User: The target is a MarR family transcriptional regulator from Bacillus, possibly just one domain, and the binder is an antibody Fv.
Target: MNSYFERVSSNLNHDDLAVLTYLNQNDASIKLKAMSKQEVIEESSKAGMTLSEAAIRKALYRLEALMFIEIVPGSRNHKLMITDFGTSALLSQLERIDS
Starting Fv: VH: EVQLVESGGGLIQPGGSLRLSCAASGLTNEYYEFSWVRQAPGKGLEWVSVIFTQGFRRYADSVKGRFTISRDNSKNTLYLQMNSLRAEDTAVYYCARIAGDDSSWGQGTLVTVSS VL: DIQMTQSPSSLSASVGDRVTITCQASQDIDTKANWYQQKPGKAPKLLIYDSSKLQTGVPSRFSGSGSGTDFTFTISSLQPEDIATYYCQQSWRLPSTFGQGTRLEIK
Where is the site?

Model: It is mostly helical, around His14, Thr21 and Gln25, with loops near Met49 and Leu94. Numbering is sequential along each chain; binder residues carry VH or VL, and the others are the target's. Structures and binding effects here are model predictions, so experiments might disagree.

User: What does VH Q54F do to the strength of the complex?

Model: Nothing notable is predicted. In CDR-H2, VH Gln54 rests against Gln25, which the ring only grazes, and VH Asp101 loses its packing with Thr50. The starting Fv remains the working design.

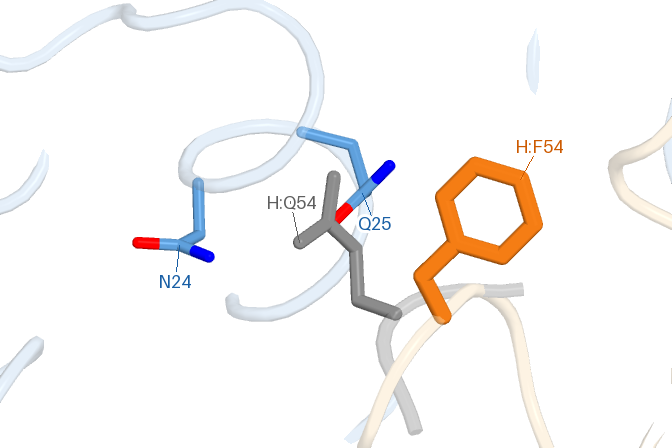
VH Q54F near Asn24 and Gln25, with the old side chain gray, the new one orange and target residues blue. The close-ups each come from a single predicted structure, whose polar contacts are dashed; the description keeps to bonds found in a majority of the models.

User: Identify the impact of VL W92Y on binding strength.

Model: Predicted strength increases. Either CDR-L3 ring lies against Asn13 and keeps a backbone hydrogen bond with His14. Tyrosine adds a hydrogen bond to Asn13, which may outweigh VH Arg57 leaving Ile97. This mutant becomes the working design.

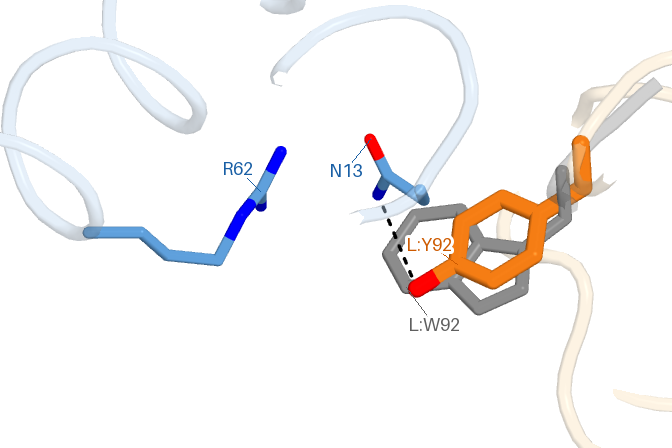
VL W92Y near Asn13 and Arg62.

User: If VH R57N were made, would binding suffer?

Model: No, it is predicted to hold steady. Arginine only brushes Glu95, while asparagine nestles against it with a backbone-to-backbone hydrogen bond. Other contacts come and go, including the loss of VH Phe56 against Leu17. The swap is not kept.

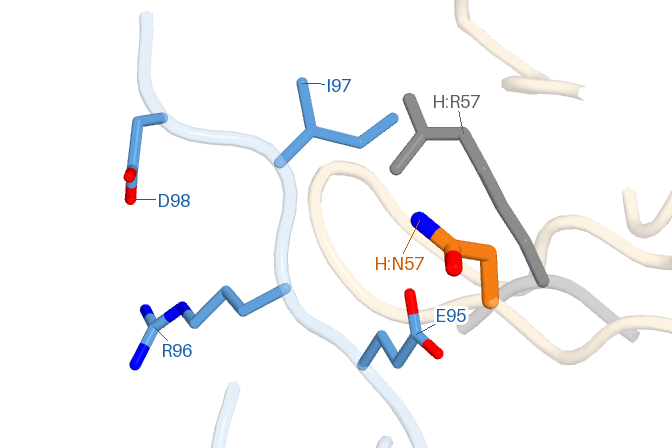
VH R57N beside the stretch from Glu95 to Asp98.

User: What does VH E33D do to the complex?

Model: It greatly weakens it in the model. VH Glu33, in CDR-H1, hydrogen-bonds to His14, and aspartate, one carbon shorter, apparently cannot reach. The pose shifts, and CDR-H3 loses contacts with Met49 and Thr50. The glutamate stays.

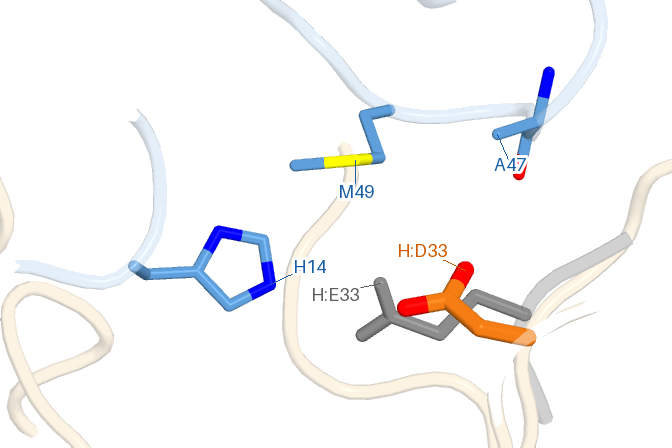
VH E33D near His14, Ala47 and Met49.

User: Identify the impact of VH F52I.

Model: Predicted binding strength decreases, so the swap is dropped. Both side chains only skim Thr21, and VL Arg93 even gains a hydrogen bond to the Ser10 backbone. The contacts do not explain this loss.

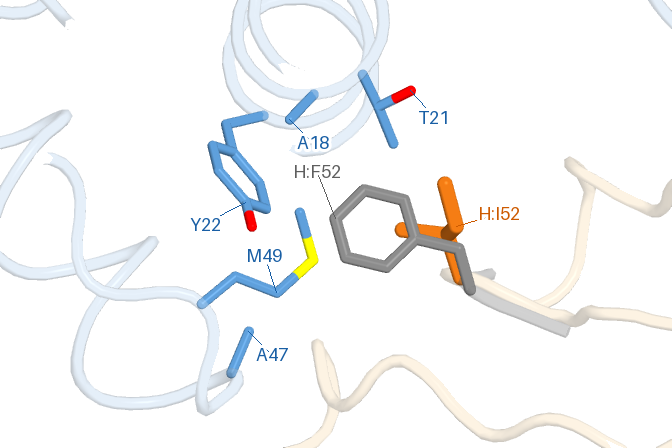
VH F52I near Ala18, Thr21 and Tyr22.

User: With VH Y31S + VL D30N + VL S91H, would binding suffer?

Model: Yes, severely, by prediction. VH Ser31 gives up the tyrosine's packing against Lys46 and Ala47, neutral VL Asn30 loses the salt bridge to Lys58, and VL His91 remains marginal to His14, like the serine. The pose also moves. No single swap can be blamed, and none is kept.

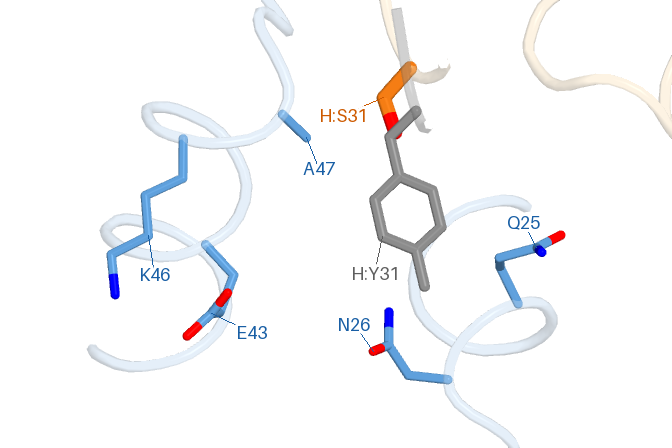
The VH Y31S swap near Gln25, Lys46 and Ala47.

User: What does VH R97K do to binding strength?

Model: Nothing notable in the model. In CDR-H3, arginine sits at the fringe of Ala47 and Gly48, while lysine meets Gly48 and hydrogen-bonds to its backbone. VH Phe56 trades Leu17 for Leu90. The working design is unchanged.

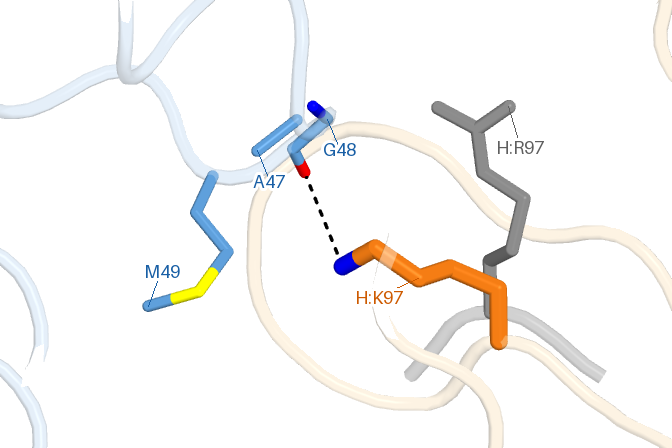
VH R97K near Ala47, Gly48 and Met49.

User: Identify the impact of VL K32R.

Model: Computed binding strength increases. Both CDR-L1 residues form a salt bridge with Asp15, though arginine's broad guanidinium may suit the carboxylate better. Repacking could also contribute: VH Phe52 gains Leu94, and VH Phe56 exchanges Leu17 for Thr21 and Asn24. Although VL Tyr92 loses its hydrogen bond to Asn13, this mutant is the new working design.

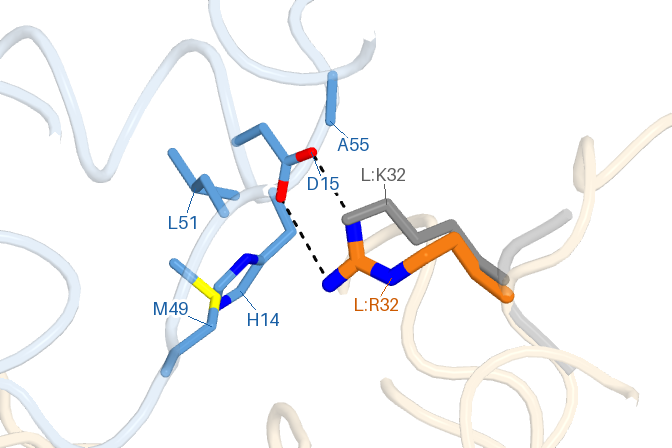
VL K32R near His14 and Asp15.

User: If VH Y31D were made, would binding suffer?

Model: Yes, it is expected to. Tyrosine leans on Gln25 and Lys46, whereas aspartate offers just a hydrogen bond to Gln25. That probably fails to repay the lost packing in this setting, and the mutant is set aside.

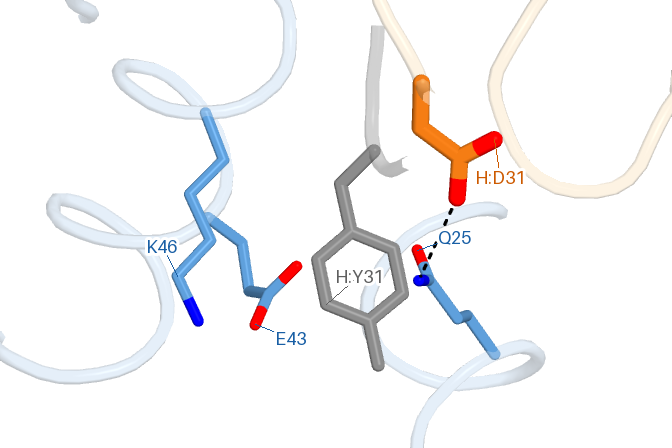
VH Y31D near Gln25, Glu43 and Lys46.

User: What does VH Y59G do to the complex?

Model: Its predicted strength hardly changes. Removing the ring ends its contact with Glu95, but VH Arg57 forms a salt bridge there, perhaps compensating. The working design keeps tyrosine.

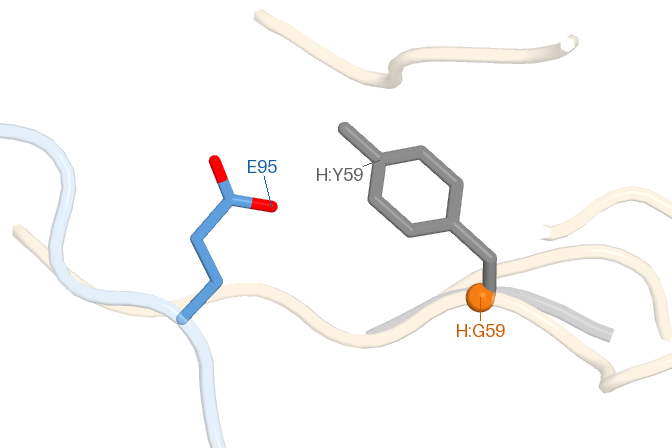
VH Y59G near Glu95.

User: Identify the impact of VH Y31R.

Model: Modelled binding strength is unaffected. The long arginine preserves tyrosine's packing with Gln25 and Lys46. It adds a salt bridge to Glu43 but brings positive charge near Lys46, and these effects may cancel. It is not adopted.

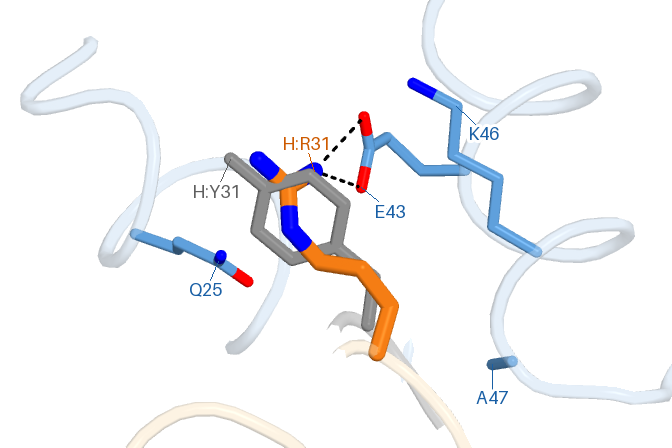
VH Y31R near Gln25, Glu43 and Lys46.

User: With VH Y31D + VH Q54G + VL Y92W, would binding suffer?

Model: No, it is predicted to improve, and this mutant becomes the working design. VH Asp31 loses tyrosine's packing, only brushing Gln25 and Ala47. VH Gly54 gives up the glutamine's contact with Gln25 but makes a backbone hydrogen bond to Arg96. The restored VL Trp92 keeps the Asn13 and His14 contacts, and VH Thr53 settles against Tyr22.

Glycine may let CDR-H2 fit closer. It is a plausible source of the gain, since VH Y31D alone fares worse and tyrosine is favored earlier at VL 92, but no mutant isolates it.

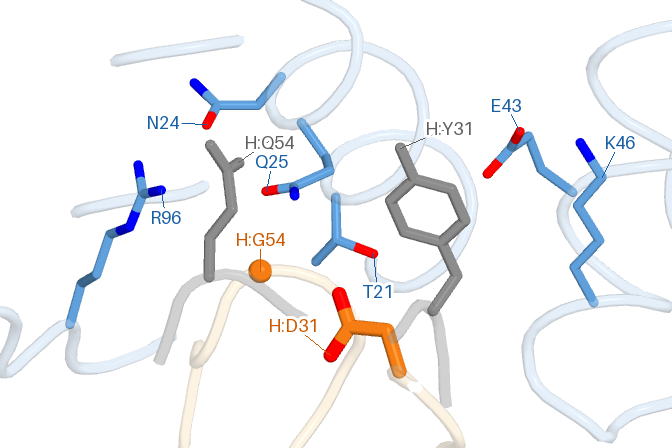
VH Y31D + VH Q54G near Gln25, Lys46 and Arg96.

User: What does VH A99I do to binding strength?

Model: Nothing notable is computed. Isoleucine touches His14 and Met49 just as alanine does, so its bulk reaches no new partner, and VH Arg97 loses its hydrogen bond to Gly48. Alanine stays.

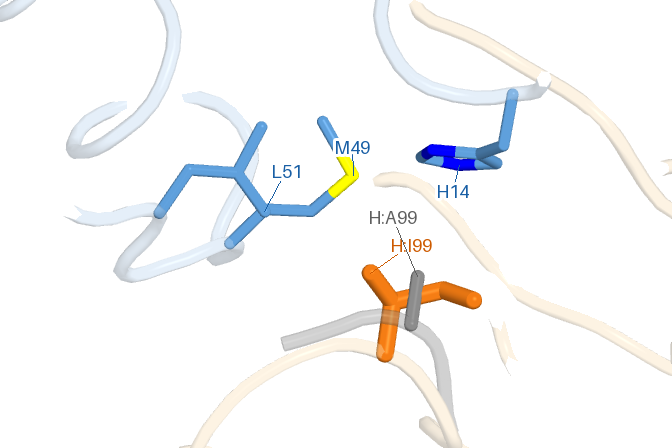
VH A99I near His14, Met49 and Leu51.

User: Identify the impact of VH F52W.

Model: Predicted strength falls sharply. VH Phe52 now nestles among His14, Ala18, Thr21 and Leu94. Tryptophan keeps these and adds Leu17, but VH Ala99 loses Met49 and VL Arg93 loses its packing with Asn13. The larger ring may pry neighboring loops away, and it is not kept.

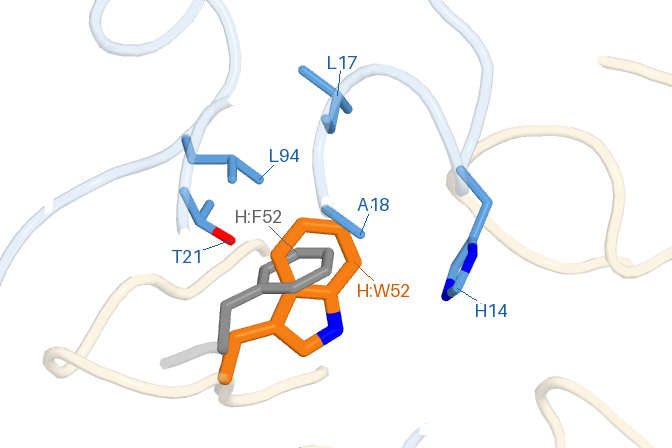
VH F52W among His14, Leu17, Ala18, Thr21 and Leu94.

User: With VH F52Y + VH F56I + VL S91Y, would binding suffer?

Model: Yes, a large loss is predicted. VH Tyr52 hydrogen-bonds to the backbone of His14 and Ala18 but leaves Thr21 and Leu94. VH Ile56 touches Leu17 and Gln93 in place of phenylalanine's broad patch of Thr21, Asn24, Leu90, Leu94 and Arg96. VL Tyr91, like serine, scarcely meets His14. The pose shifts and CDR-H1 loses contacts from Lys46 to Gly48. Disturbed aromatic packing may be responsible, but the swaps cannot be separated, and all are dropped.

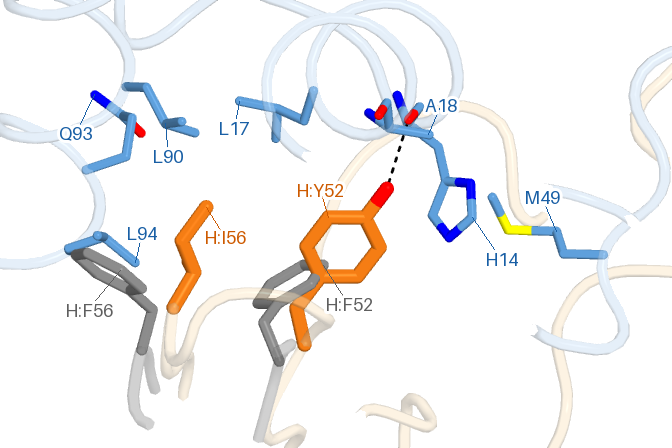
VH F52Y + VH F56I near His14, Leu17, Ala18 and Leu94, with the old binder laid onto the new pose.

User: Which design is best overall?

Model: The one with VH Y31D + VH Q54G + VL K32R relative to the start. It is predicted to bind far better, with a confidently modelled interface.
Final Fv: VH: EVQLVESGGGLIQPGGSLRLSCAASGLTNEDYEFSWVRQAPGKGLEWVSVIFTGGFRRYADSVKGRFTISRDNSKNTLYLQMNSLRAEDTAVYYCARIAGDDSSWGQGTLVTVSS VL: DIQMTQSPSSLSASVGDRVTITCQASQDIDTRANWYQQKPGKAPKLLIYDSSKLQTGVPSRFSGSGSGTDFTFTISSLQPEDIATYYCQQSWRLPSTFGQGTRLEIK

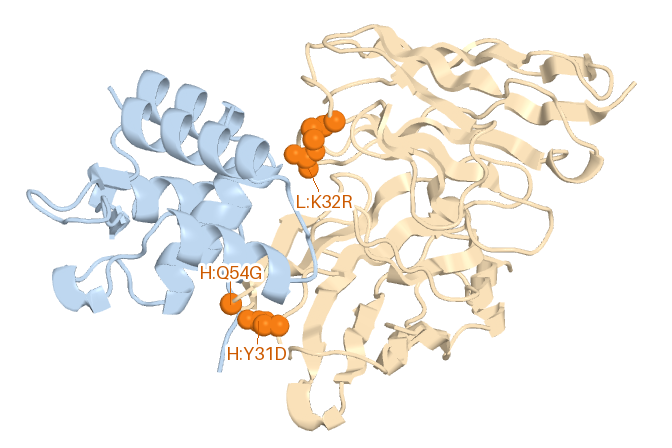
The final complex, with the target pale blue, the binder pale orange and side chains that differ from the start as orange spheres.

User: What does this target want from a binder?

Model: The predictions favor glutamate at VH 33 to reach His14, and phenylalanines at VH 52 and 56 against the surface around Thr21 and Leu94. They favor arginine at VL 32 opposite Asp15, with VL Asp30 retained opposite Lys58. An aromatic ring at VL 92 covers Asn13, and glycine at VH 54 fits beside Arg96, though that evidence comes from a combination.

The swaps tried at VH 57, 59, 97 and 99 make little predicted difference. The predictions argue against shortening VH Glu33, putting isoleucine or tryptophan at VH 52, and introducing VH Asp31 on its own.